Target, a putative type I secretion substrate from Acinetobacter (possibly a single domain): MSTTLTQSHPETLSMPLSVTAQRAVQSVIDLHDLIQTVFSSADSEQQLQQLLQYFSADYEMIGVSGKLLQTTQLQALFTQNMGSMPDFKIEIDDIAVIFESDTRVMLRYREQQDKQGSITQRLSTALIEMDAERCVWRFLHETSIPSV

Starting design, a 93-residue minibinder: DDLDLDDLDFDLDDLSEDELMNLELMIDMFGGDLDQDIEAFLRSLRRRGRDPRKVRRLRRAFRRARRKLKRQGGSRALQRMLRRARRRARRRQ

Structure prediction before any mutation:
């Protein structure tokens, strides 16, 4: 049992995740493993190509600075910065499904980044579009939260 | 002081629009520690084939400007400089 979608509420703890929700939770984990690898390893070209396939053509995100970024800017960021952050680490936890339909899952999760000893945290809300074969990220909103 | 910001601004003109946007995106995406974002950016320039002497010169320019950048708002001050430099880069094309 690697990641349990939120266990903060008694009723949610007794309810199993749907297959759709489980796929979306795994997509959050896998995406951030790829991001970690791409930024931390200069030899991660294969992981970069896998990473780029996670985002829809019309994907947008609001980053921690509050700016709206689109797919082409994000792809450029990943491509230009392969291996630029040695020892970069990402930890994901507190994943919760906020909304689920046959074709979409909205999740909330916490992300901690360790950037060569500089620790930051954020809370994120993601919208993932689902079909039988793919999980494709449609939108992400990240909010910085304080470190203690 | 002001000359350090002018020197940094001059060295930013050696960067392409895409390179300047890369630093803006690093700051927007990671936040937190401006010095670490600048170092990651400089590493990316080196890895992408930029002349090491030019990268060292740019690093020195950032280091000299660091105190003044902090006084003028840190990330926001640098972002204003980067936007201006990017506009200049667009016009050179």
């Amino acid at each position: 049992m690697s990641t349990t979608l939120t266990q903060s509420h008694p009723e949610t703890l007794s309810m199993p995740l749907s297959v759709t929700a489980q796929r979306a939770v795994q997509s959050v984990i896998d995406l951030h493993d790829l991001i970690q690898t791409v930024f931390s390893s200069a030899d991660s070209e294969q992981q970069l190509q896998q990473l780029l396939q996670y985002f829809s053509a019309d994907y947008e995100m609001i980053g921690v600075s509050g700016k709206l970024l689109q797919t082409t800017q994000l792809q450029a960021l990943f491509t230009q910065n392969m291996g630029s952050m040695p020892d970069f680490k990402i930890e994901i936890d507190d994943i919760a499904v906020i909304f689920e339909s046959d074709t979409r899952v909205m999740l909330r999760y916490r992300e901690q980044q360790d950037k060569q000893g500089s620790i930051t945290q954020r809370l994120s809300t993601a919208l993932i579009e689902m079909d039988a074969e793919r999980c494709v990220w449609r939108f992400l909103h990240e909010t910085s939260i304080p470190s203690v | 002081d002001d000359l350090d910001l002018d020197d940094l601004d001059f060295d930013l003109d050696d960067l392409s629009e895409d390179e300047l946007m890369n630093l803006e995106l690093m700051i927007d995406m990671f936040g937190g520690d401006l010095d670490q974002d600048i170092e990651a950016f400089l590493r990316s320039l080196r890895r992408r084939g930029r002349d090491p002497r030019k990268v060292r010169r740019l690093r020195r320019a950032f280091r000299r400007a660091r105190r003044k950048l902090k006084r003028q708002g840190g990330s926001r001050a640098l972002q204003r400089m980067l936007r201006r430099a990017r506009r200049r880069a667009r016009r050179r094309q």

The site is a hydrophobic patch of the target (Phe39, Met61, Leu69, Leu74, Leu77, Met85, Phe88) bordered by polar residues such as Lys67, Gln80, Asn81, Lys115 and Arg122. The binder meets it with helix 2, helix 3 and the loop between them. All structures and binding effects here are computational predictions, with no experimental measurements behind them.

Every edit is made in the binder, and each trial is compared with the baseline, the best design so far.

## Trial 1: Met29 and Gly32

Is M29N with G32Y a gain, a loss or neutral for binding?

Prediction: A large loss. In helix 2, Met29 rests against target Met61, Leu69, Leu74 and Leu77. Small, polar Asn keeps only the backbone hydrogen bond to target Arg122. In the loop, Tyr32 adds packing on target Ser118 and Thr120, but may restrict a backbone that Gly left flexible. Either edit could be responsible, and both are dropped.

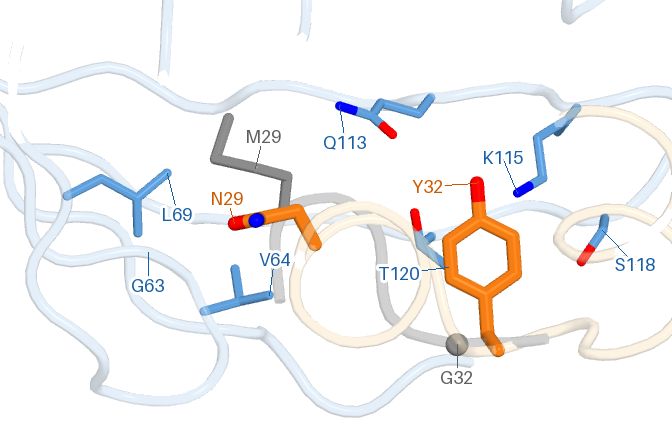
M29N and G32Y near target Leu69, Ser118 and Thr120, with old side chains gray, new ones orange and target residues blue. The close-ups each come from a single predicted structure, whose polar contacts are dashed; the discussion ignores those that don't recur across predictions.

## Trial 2: Leu25 and Asp33

Does L25D with D33Y weaken or strengthen the binder's grip?

Prediction: It weakens it. Leu25, in helix 2, covers target Leu69, Gln73 and Leu77; Asp instead forms a salt bridge with target Lys67. Tyr33 extends the loop's contacts from target Ser118 to Ile119 and Thr120. These gains may not repay the lost hydrophobic cover. The baseline stays.

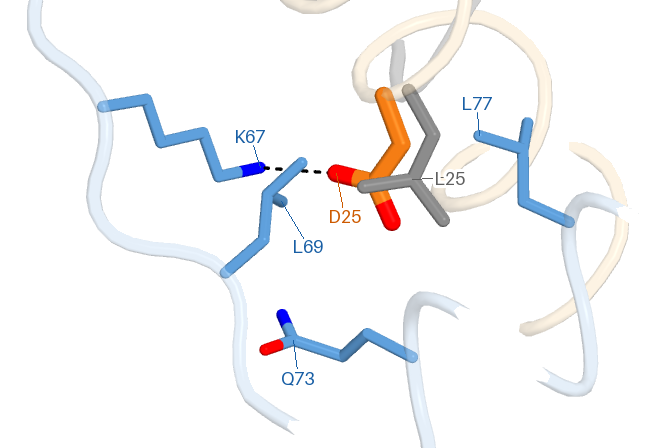
L25D with target Lys67, Leu69, Gln73 and Leu77.

## Trial 3: Asp18 and Asp28

D18V with D28S: good idea or bad idea for binding?

Prediction: Bad idea; binding drops. Both sit in helix 2, where position 18 only grazes target Gln80 before and after. Neutral Ser28 still hydrogen-bonds to target Ser65 but loses Asp28's salt bridge to target Lys67, the likelier cost. Neither edit is kept.

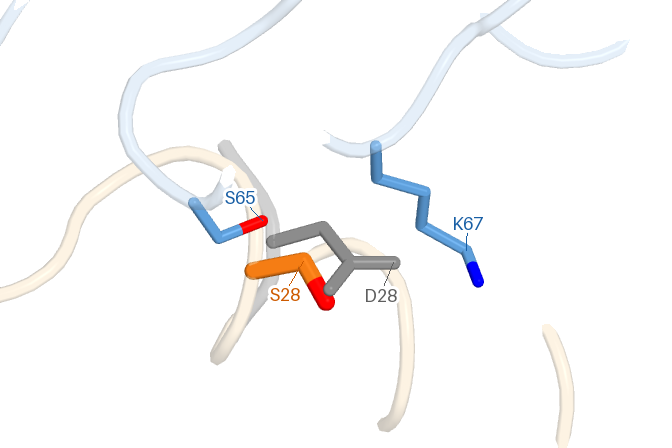
D28S with target Ser65 and Lys67.

## Trial 4: Ser44 and Gln79

Would you label S44D with Q79R a gain, a loss or neutral?

Prediction: A large loss. Ser44, in helix 3, hydrogen-bonds to target Asn81, while Asp scarcely reaches it. Position 79, in helix 5, has no lasting target contact either way, which suggests that a charge is unwelcome at position 44. The baseline holds.

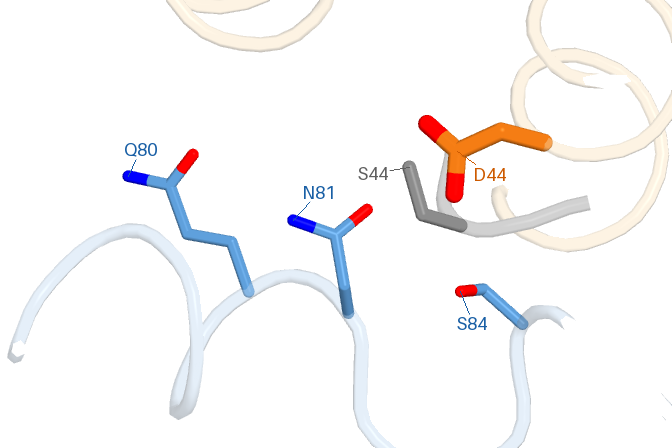
S44D with target Gln80, Asn81 and Ser84.

## Trial 5: Met26 and Met29

Is the grip weaker or stronger with M26F and M29N?

Prediction: Neither; it is essentially unchanged. In helix 2, Phe26 packs where Met did, on target Leu77, Asn81 and Met85. Asn29 again gives up its hydrophobic contacts, so that alone need not be costly. Phe26 may compensate here, or Tyr32 may have been the main trouble in trial 1. The pair is not adopted.

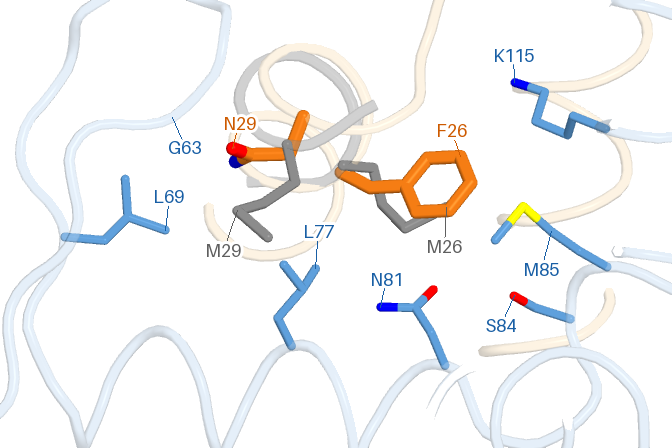
M26F and M29N with target Leu69, Leu77, Asn81 and Met85.

## Trial 6: Leu25 and Arg43

Is L25A with R43Q a good or a bad idea for binding?

Prediction: Bad idea; binding falls sharply, and no reliable bound arrangement emerges. Ala is probably too short for Leu25's hydrophobic contacts. Arg43, in helix 3, packs on target Pro86 and hydrogen-bonds to target Gln116 and the Ser84 backbone, a reach Gln may lack. Both edits are discarded.

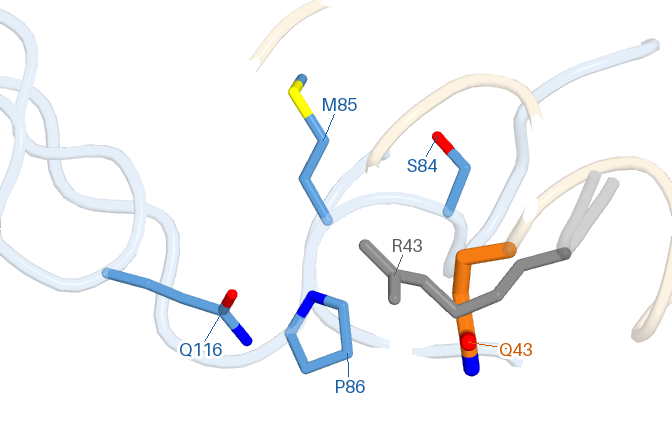
R43Q with target Ser84, Pro86 and Gln116.

## Trial 7: Asn22 and Arg47

Gain, loss or neutral: where does N22T with R47W fall?

Prediction: A large loss, with the binder's placement left uncertain. Asn22, in helix 2, hydrogen-bonds to target Asn81, and Arg47, in helix 3, to the backbone of target Ala42. Branched Thr and bulky Trp may be unable to reproduce those bonds. The baseline stays.

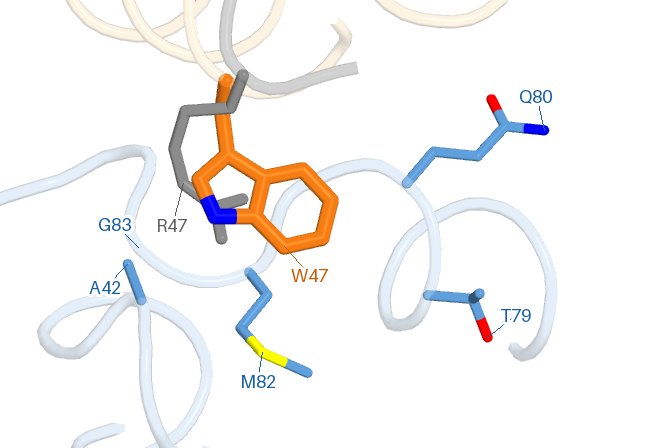
R47W with target Ala42, Gln80 and Met82.

## Trial 8: Gln36 and Ser75

Does Q36V with S75Q loosen or tighten the grip?

Prediction: It tightens it. Val36, in helix 3, lies against target Lys115 as Gln did, and may better suit the hydrocarbon stem of that lysine. Gln75, in helix 5, just brushes target Ser65. Contacts elsewhere thin out, so the interface does not clearly explain the gain. Both edits enter the baseline.

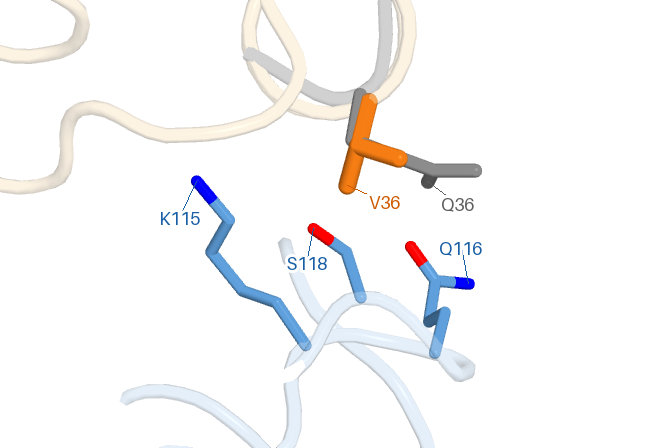
Q36V with target Lys115, Gln116 and Ser118.

## Trial 9: Asn22 and Arg43

N22L with R43H: good idea or bad?

Prediction: Bad idea; binding drops steeply, and the complex cannot be modelled reliably. Leu's side chain cannot make Asn22's hydrogen bond to target Asn81, and His may fall short of the target Ser84 backbone that Arg43 reaches. Neither edit carries forward.

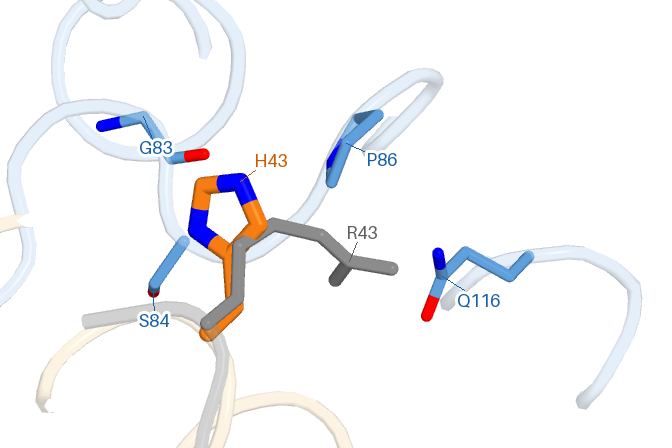
R43H with target Ser84, Pro86 and Gln116.

## Trial 10: Arg47 and Arg48

Is R47H with R48Q a gain, a loss or neutral?

Prediction: A loss. In helix 3, Gln48 preserves Arg48's packing and hydrogen bond at target Gln80. His47 touches target Ala42 but loses the hydrogen bond to its backbone and the packing on target Met82, making it the likelier cause. The baseline holds.

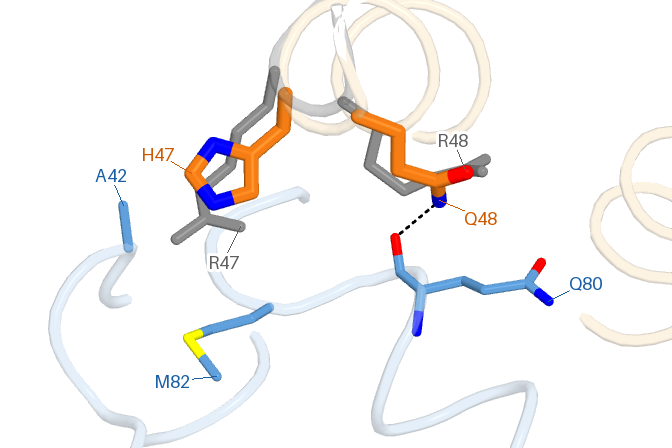
R47H and R48Q with target Ala42, Gln80 and Met82.

## Trial 11: Met29 and Phe30

Does M29F with F30M weaken or strengthen the grip?

Prediction: Neither; it stays about the same. Phe29 leaves target Leu69 but adds target Phe39 and Phe78. Next door in helix 2, Met30 keeps Phe30's contacts with target Phe39, Met85 and Phe88. The patch seems to accept either arrangement of large nonpolar side chains. The swap is not kept.

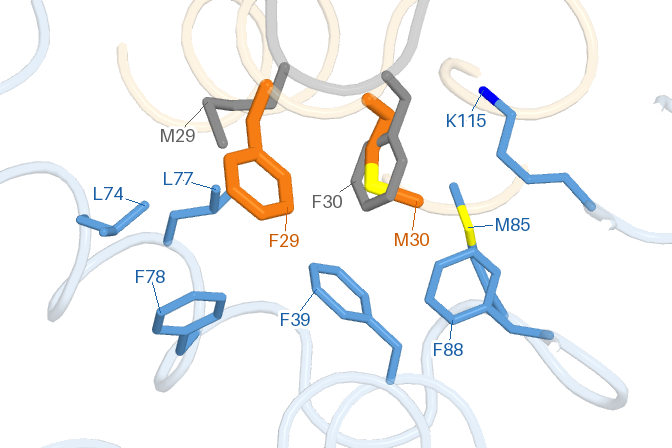
M29F and F30M with target Phe39, Phe78, Met85 and Phe88.

## Trial 12: Met21 and Asp37

Is M21N with D37I a good or a bad idea for binding?

Prediction: Good idea; affinity rises. Asp37, in helix 3, gives up a salt bridge with target Lys115, and neither Ile37 nor Asn21, in helix 2, holds a steady target contact. Hydrogen bonds return from binder Asp28 to target Ser65 and from binder Ser44 to target Asn81, so the benefit may be indirect. Both edits join the baseline.

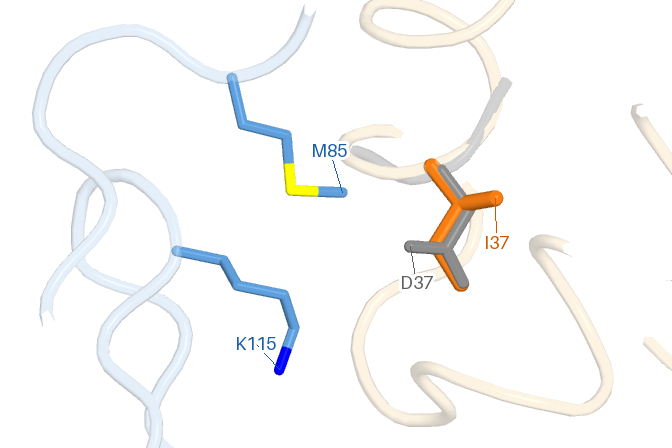
D37I with target Met85 and Lys115.

## Trial 13: Ala40 and Arg47

How would you label A40V with R47E: gain, loss or neutral?

Prediction: A large loss. In helix 3, Val40 packs on target Ser84 and Met85 as Ala did, though crowding is possible. Arg47 donates hydrogen bonds to the backbone of target Ala42 and Met82. Negatively charged Glu cannot, and hardly contacts the target, which probably matters more. The baseline stays.

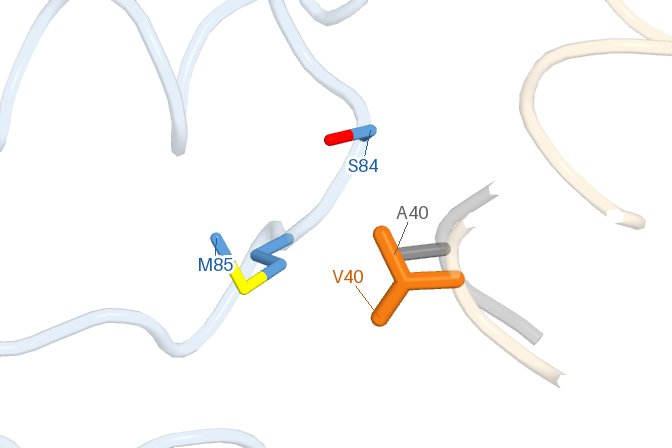
A40V with target Ser84 and Met85.

## Trial 14: Asn22 and Arg48

Do N22R and R48P together weaken or strengthen the grip?

Prediction: They weaken it greatly, leaving no trustworthy binding position. Long Arg may not fit where Asn22 meets target Gln80 and Asn81. Pro replaces an Arg48 that packs on target Gln80, and could also distort helix 3. Both edits are dropped.

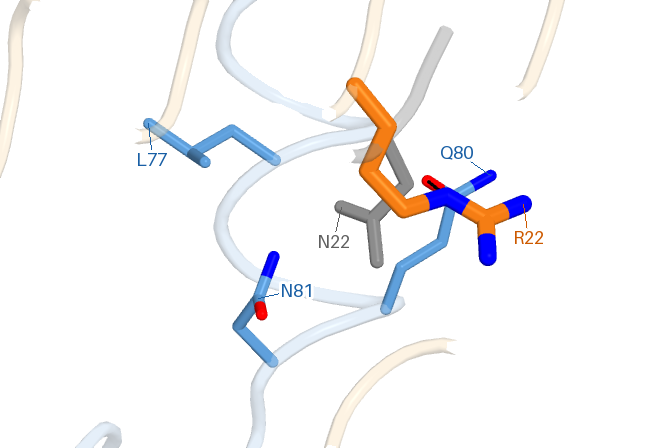
N22R with target Leu77, Gln80 and Asn81.

## Trial 15: Asp28 and Phe30

D28E with F30Y: good or bad for binding?

Prediction: Bad; binding falls sharply. Glu28 keeps the charge and the hydrogen bond to target Ser65, yet loses the salt bridge to target Lys67. Tyr30 loses packing on target Phe88 and Lys115 and the backbone hydrogen bond to target Arg122, perhaps because its hydroxyl fits the nonpolar patch poorly. The baseline holds.

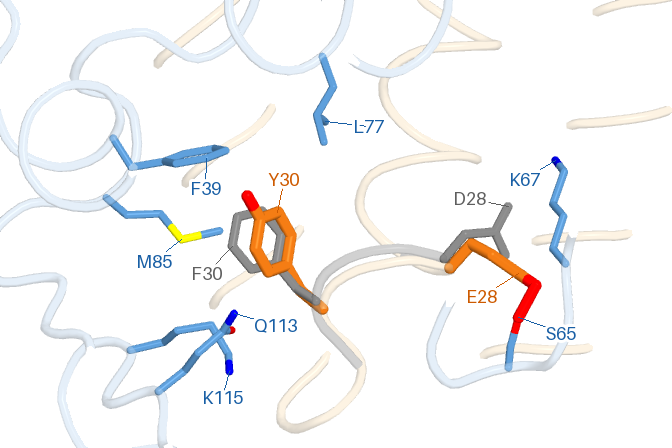
D28E and F30Y with target Phe39, Ser65, Lys67 and Met85.

## What this target wants

The best design carries M21N, Q36V, D37I and S75Q. It is predicted to bind far better than the start, with a confidently modelled interface.

Final design: DDLDLDDLDFDLDDLSEDELNNLELMIDMFGGDLDVIIEAFLRSLRRRGRDPRKVRRLRRAFRRARRKLKRQGGQRALQRMLRRARRRARRRQ

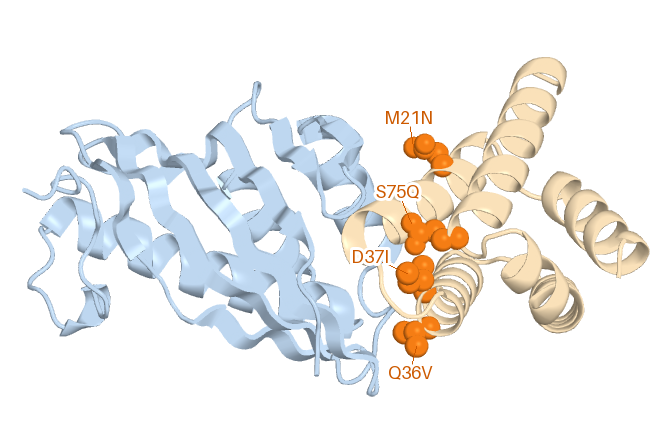
The final complex, with the target pale blue, the binder pale orange and side chains changed from the start as orange spheres.

Because the edits come in pairs, preferences at single positions are inferences. On helix 2, the predictions favor Leu25 and large nonpolar side chains at 26, 29 and 30 over the target's hydrophobic patch. Met and Phe both appear acceptable at those three, and Asn29 is tolerated alongside Phe26.

Around the patch, they favor polar side chains of the right reach: binder Asn22 and small, neutral Ser44 for target Asn81, binder Asp28 for target Ser65 and Lys67, and binder Arg43 and Arg47 for the target backbone at Ala42, Met82 and Ser84. Near target Lys115, they favor nonpolar binder Val36 and Ile37, and the salt bridge there appears dispensable.

The predictions argue against acidic residues at binder positions 25, 44 and 47, Tyr at 30 or 32, Pro at 48, and replacing Asn22, Asp28, Arg43 or Arg47.